# Mutating a nanobody against a charged helical surface of ClpB

The site on ClpB, the ATP-binding subunit of the ATP-dependent Clp protease from Butyrivibrio, posed a problem of shape and charge. Its helices and loops mixed glutamate, lysine and arginine with few hydrophobic side chains, and a binder had to cover these groups without stranding their charges. All structures and binding outcomes here were computed, and none came from an assay.

Target sequence: MLRFLKKVTQRELEDINEQLRLNASNNYRDATLDNLKELETKYRELSEKGRLNKEQSEHYGKMIDDYKAEFKGFTHKEQKAGW

Starting nanobody (VHH, 126 residues): QVQLQESGGGLVAAGGSLRLSCAASGNNIEFLYAGWYRQAPGKERELVASIISDYLIYYADSVKGRFTISRDNAKNTVYLAMASLKPEDTAVYYCAAILVDADDDDDDDPNRPLYWGQGTQVTVSS

Predicted structure:
């Protein structure tokens, strides 16, 4: 039963988050930071347009805040694996 | 019916400060999104600052370090503290918000309207 998931998640934001987690797990730091910027931009855009309910807004707001804390030490360097 | 009322605009010398307020009318409401926008003559309206839930504050590059957005949920009011004002900050400032009923946890309306204030003029003299 997925009523709770519909209430808390939003498809566009989940798609960006999936890409962020993939890039983070592969240590692609620049791409991960780009995904975080994309996530924040989309979150703000959807919020301004009234497209998030209260639970979605709190869920993704906390997610972004947690990511910012986690990635605070990241720099825009070339990726280790190929650069 | 919900209304937003801005206040605090006016004429100020460059380098001065102003604090704008945006009060939402209504009972048992919360700000889900609040933003301050500005429009100078001949320009498009631009987002200056926004605050979303308890987690995300945004500032346009042109105002970072000089402007501070905040809110007081007990008073249903959002503020924009503006310091180190420049003539380039001269514009009509608008508050806009997405509001939710604090008592209603049943409805997850996916298309909540964005309410706009009437605007307040800020003029910064050189």

Residues were numbered sequentially along each chain, without an antibody numbering scheme. Each variant added one binder mutation to the incumbent, the best design so far, and the mutation was kept only where stated.

## 1. Y33F

The Y33F variant was predicted to bind about as strongly as the incumbent. In CDR1, Phe33 lay against the target's Ser47 and Glu48 just as Tyr33 had, suggesting that the hydroxyl contributed little.

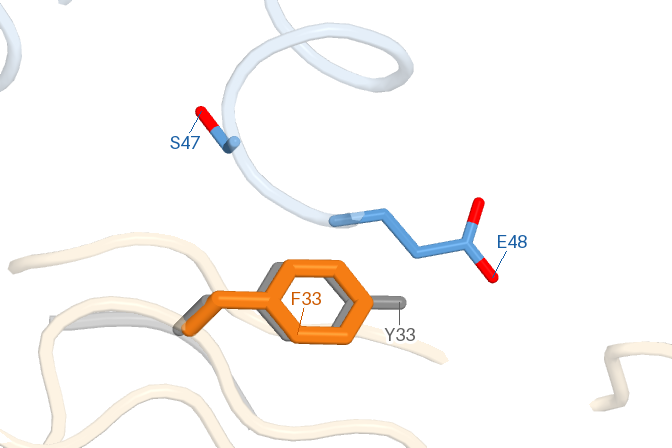
Y33F beside target Ser47 and Glu48, with the old side chain gray, the new one orange and target residues blue. These views use one predicted model apiece and draw its polar contacts as dashes; the text follows the consensus of the predictions, so the two can differ.

## 2. I52T

With I52T, predicted affinity fell sharply. Ile52 in CDR2 had rested on the target's Tyr43, Arg44 and Ser47, and the variant could not be placed reliably. Threonine retained the branching but probably offered too little nonpolar surface.

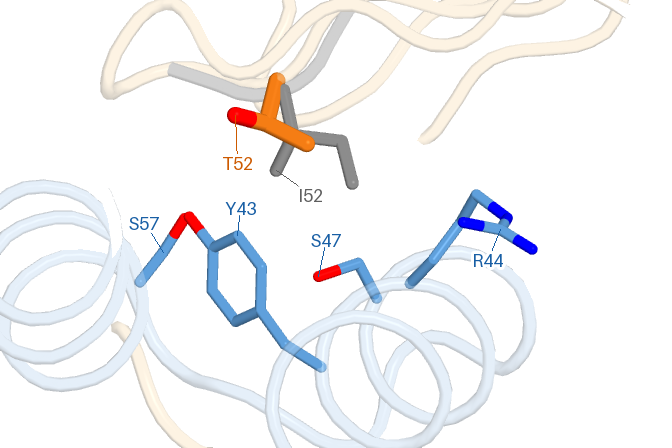
I52T laid onto the earlier pose, with target Tyr43, Arg44, Ser47 and Ser57.

## 3. L32Y

Following L32Y, modelled binding was far worse than the incumbent's. Leu32 in CDR1 had contacted the target's Lys54 and Ser57, whereas the tyrosine variant had no dependable binding position. The larger, rigid ring may not have fitted there.

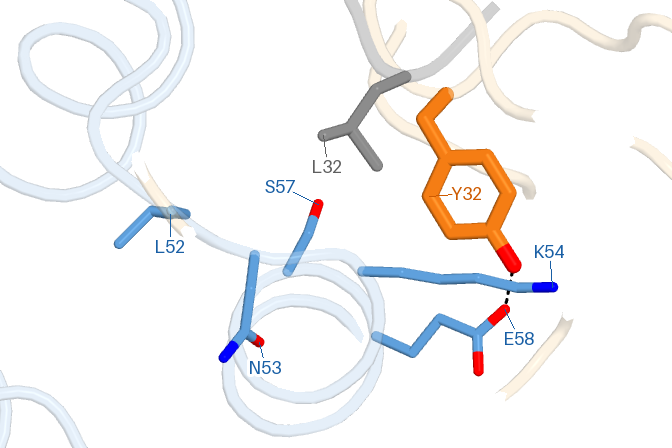
L32Y near target Leu52, Asn53, Lys54, Ser57 and Glu58.

## 4. S53A

Against the incumbent, S53A roughly tied on predicted binding. Ser53 in CDR2 had grazed the target's Tyr43 and Ser57, while alanine brushed only Tyr43. Binder Tyr55 newly reached target Glu58, and binder Arg112 reached target Asn53, without evident benefit. The serine hydroxyl appeared dispensable.

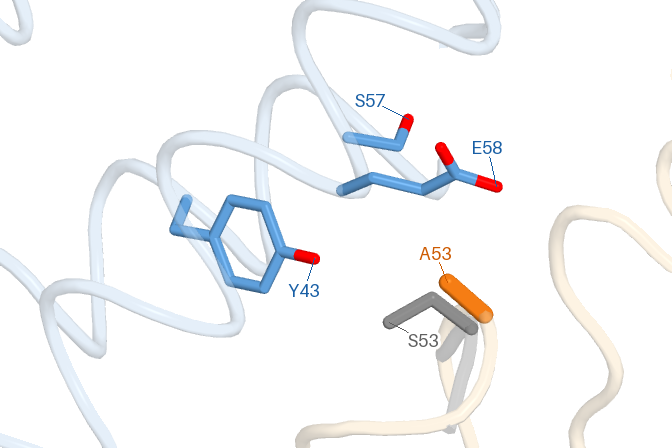
S53A with target Tyr43, Ser57 and Glu58.

## 5. S50A

The S50A variant was predicted to bind much less strongly than the incumbent, and its placement was uncertain. Ser50 in CDR2 had only skimmed the target's Arg44, which did not explain so large a loss. Its hydroxyl may have supported the binder's own structure.

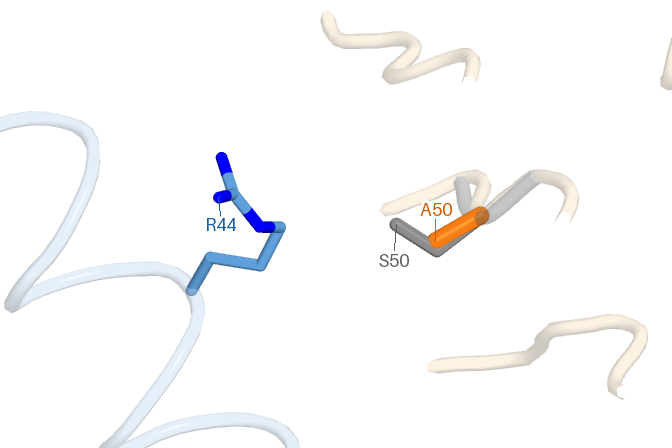
S50A laid onto the earlier pose, beside target Arg44.

## 6. Y33N

With Y33N, computed affinity dropped steeply. Tyrosine's contacts with target Ser47 and Glu48 gave way to an unreliable model of the complex. Since phenylalanine had been tolerated, the small, polar asparagine probably failed to replace the ring's broad face.

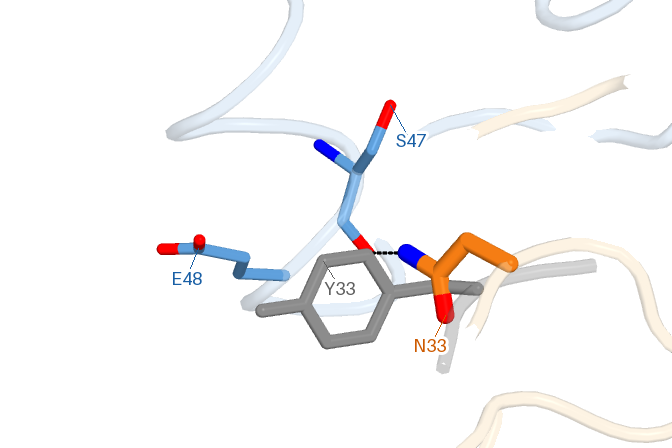
Y33N beside target Ser47 and Glu48.

## 7. L32D

After L32D, the target was predicted to be bound far less well, with no settled orientation. Aspartate might have paired with target Lys54, but binder Glu30 already did. Together with L32Y, this suggested that the spot beside target Lys54 and Ser57 suited a moderately sized nonpolar group.

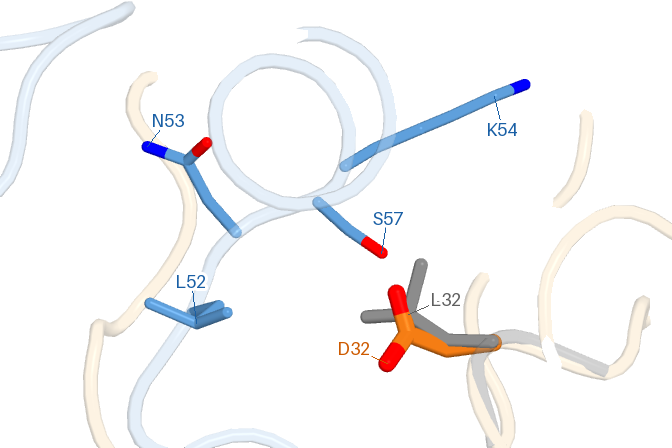
L32D laid onto the earlier pose, with target Leu52, Asn53, Lys54 and Ser57.

## 8. S53L

S53L beat the incumbent on predicted binding and was carried forward. Where serine had made only glancing contact, Leu53 settled against the target's Ser57 and Glu58, plausibly filling space that serine and alanine left open. Binder Asp107 in CDR3 also gained contact with target Lys7 and Asn53.

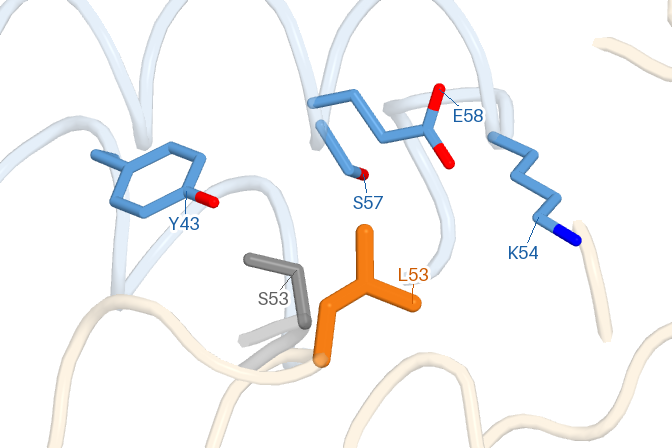
S53L among target Tyr43, Lys54, Ser57 and Glu58.

## 9. Y33Q

The Y33Q variant was computed to bind far more weakly than the new incumbent, and no trustworthy arrangement emerged. Glutamine was longer than asparagine, but its flexible amide apparently could not cover target Ser47 and Glu48 as a ring had.

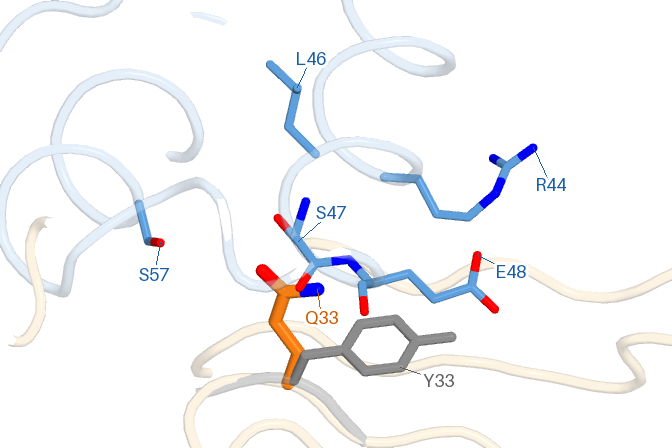
Y33Q laid onto the earlier pose, with target Arg44, Leu46, Ser47, Glu48 and Ser57.

## 10. Y33I

With Y33I, predicted affinity again fell heavily, and the docking was uncertain. Isoleucine was hydrophobic but branched and compact, so the contact with target Ser47 and Glu48 seemed to depend on a flat aromatic shape as well.

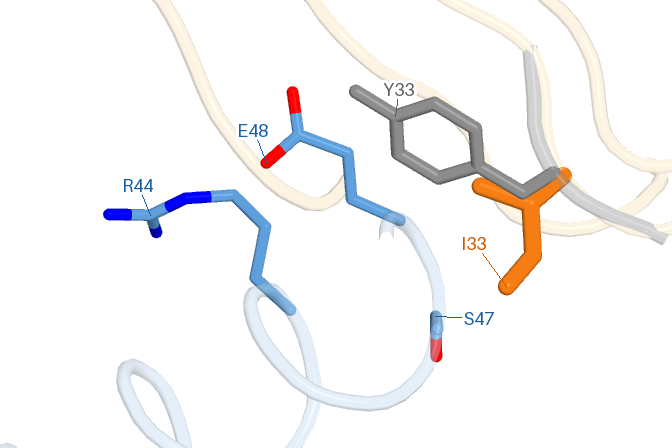
Y33I laid onto the earlier pose, with target Arg44, Ser47 and Glu48.

## 11. I52T

Following I52T, now alongside Leu53, modelled binding was far worse than the incumbent's, again without a reliable placement. The neighbouring leucine apparently could not compensate for removing isoleucine from target Tyr43, Arg44 and Ser47.

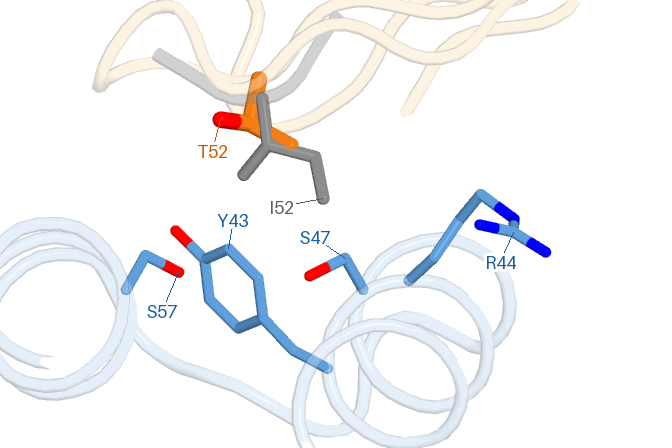
I52T laid onto the incumbent's pose, with target Tyr43, Arg44, Ser47 and Ser57.

## 12. R112L

R112L won on predicted binding and joined S53L in the incumbent. Like arginine, Leu112 in CDR3 touched the target's Gly50 and hydrogen-bonded to it backbone to backbone.

The differences lay elsewhere. Binder Glu30 added close contact with target Lys54, and binder Leu32 reached target Asn53. Binder Asp107 exchanged its packing against target Lys7 and Asn53 for a backbone hydrogen bond to Asn53, and no longer sat near the like-charged target Glu55. These shifts, or removing a positive charge near target Arg51, may have helped.

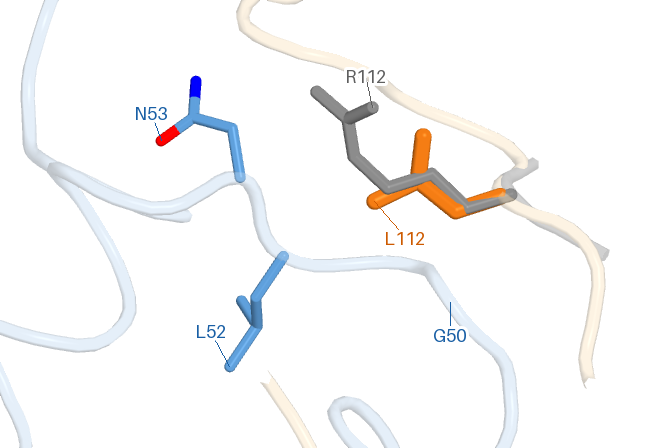
R112L beside target Gly50, Leu52 and Asn53.

## 13. P110H

The P110H variant was predicted to bind less strongly than the incumbent. Pro110 in CDR3 had nestled against target Arg51, Leu52 and Asn53, with a backbone hydrogen bond to Arg51. Histidine kept only the Asn53 contact, while hydrogen-bonding to target Asn53 and Gln56.

Binder Asn111 gained a backbone bond to target Gly50, but binder Leu32 lost target Asn53, and binder Asp108 lost target Lys7 and its backbone bond to Gln56. Proline's fit and rigidity seemed worth more than the new bonds.

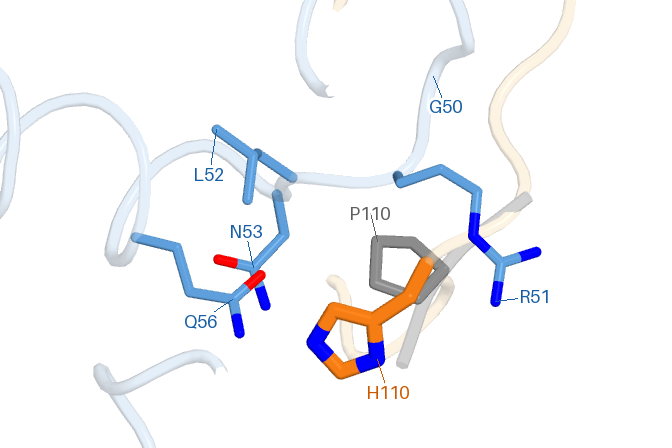
P110H with target Gly50, Arg51, Leu52, Asn53 and Gln56.

## 14. D107W

With D107W, expected affinity fell greatly and the complex became ill-defined. Asp107 had made a backbone hydrogen bond to target Asn53. Tryptophan could in principle have kept it, so its bulk or the lost charge may have disturbed the loop.

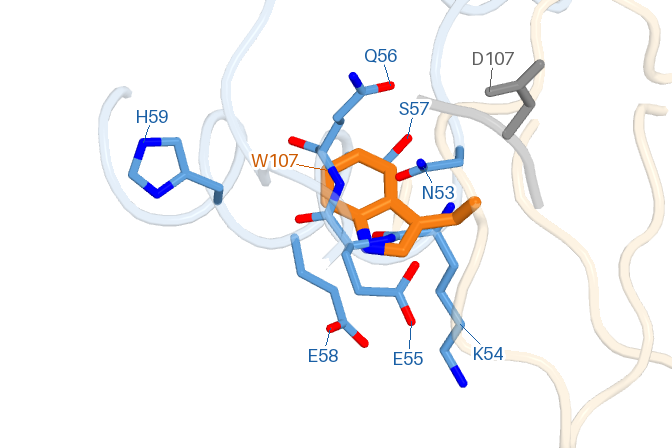
D107W laid onto the earlier pose, with target Asn53 through His59.

## 15. Y55D

After Y55D, predicted binding was far poorer than the incumbent's, with no credible placement. Tyr55 in CDR2 had lain across target Glu58, Gly61 and Lys62. Aspartate probably lost the cover a ring gave to the exposed helix at glycine, while bringing negative charge near target Glu58 and Asp65.

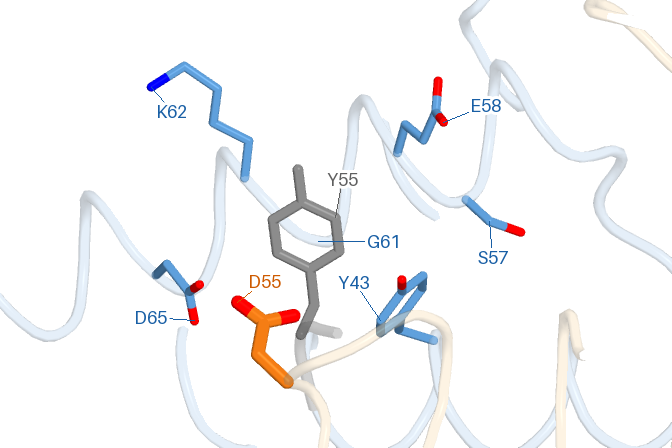
Y55D laid onto the earlier pose, with target Tyr43, Ser57, Glu58, Gly61, Lys62 and Asp65.

## 16. D106E

Against the incumbent, D106E approximately tied on computed binding. Both acids touched target Asn53, so this CDR3 position appeared to tolerate the extra methylene.

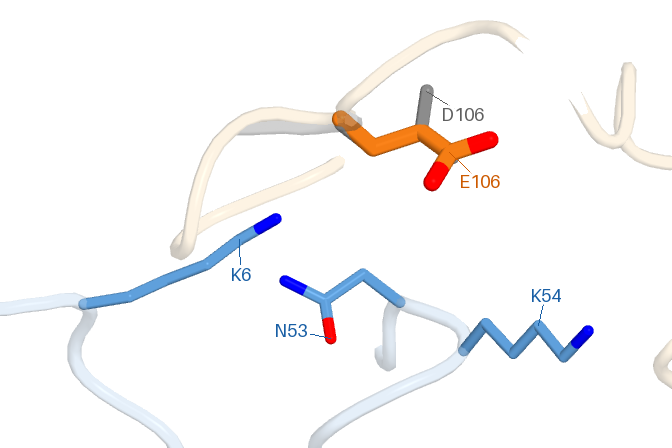
D106E near target Lys6, Asn53 and Lys54.

## 17. L53F

The L53F variant was predicted to bind less strongly than the incumbent. Phenylalanine kept leucine's contact with target Glu58 but traded Ser57 for Lys54. The ring may have been too large to sit where leucine had.

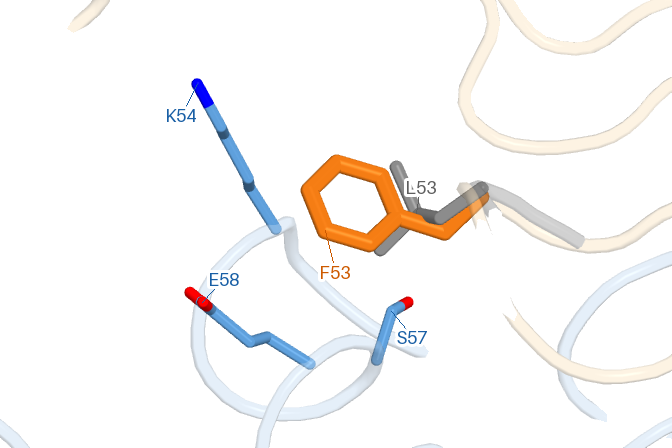
L53F with target Lys54, Ser57 and Glu58.

## What the target wanted

The best design carried S53L and R112L. It was predicted to bind far better than the starting nanobody, with a confidently modelled interface.

Final sequence: QVQLQESGGGLVAAGGSLRLSCAASGNNIEFLYAGWYRQAPGKERELVASIILDYLIYYADSVKGRFTISRDNAKNTVYLAMASLKPEDTAVYYCAAILVDADDDDDDDPNLPLYWGQGTQVTVSS

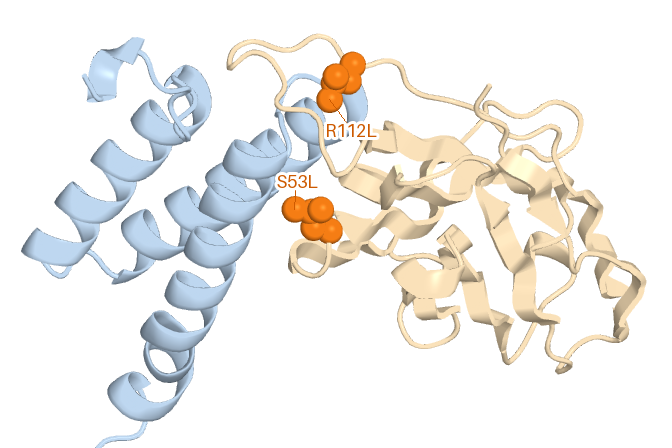
The final complex, with the target pale blue, the binder pale orange and the side chains changed from the start as orange spheres.

Despite the site's charge, the predictions favored well-fitted nonpolar and aromatic side chains on the binder. They favored tyrosine or phenylalanine at 33 over target Ser47 and Glu48, Ile52 against target Tyr43 and Arg44, and Tyr55 across target Gly61. Leucine did best at 32 and 53, near the target's Asn53 to Glu58 stretch. Binder Ser50 was worth keeping, although its role remained unclear.

In CDR3, the predictions favored Pro110, Leu112 and Asp107, which made backbone hydrogen bonds with the target's Gly50 to Asn53 loop, and accepted either acid at 106. Salt bridges from binder Glu30 to target Lys54 and from binder Asp109 to target Arg51, and a hydrogen bond from binder Tyr37 to target Glu48, were present but untested by mutation.

The predictions argued against polar replacements at 32, 52 and 55, losing the ring at 33 or the proline at 110, and introducing bulky aromatics at 32, 53 or 107.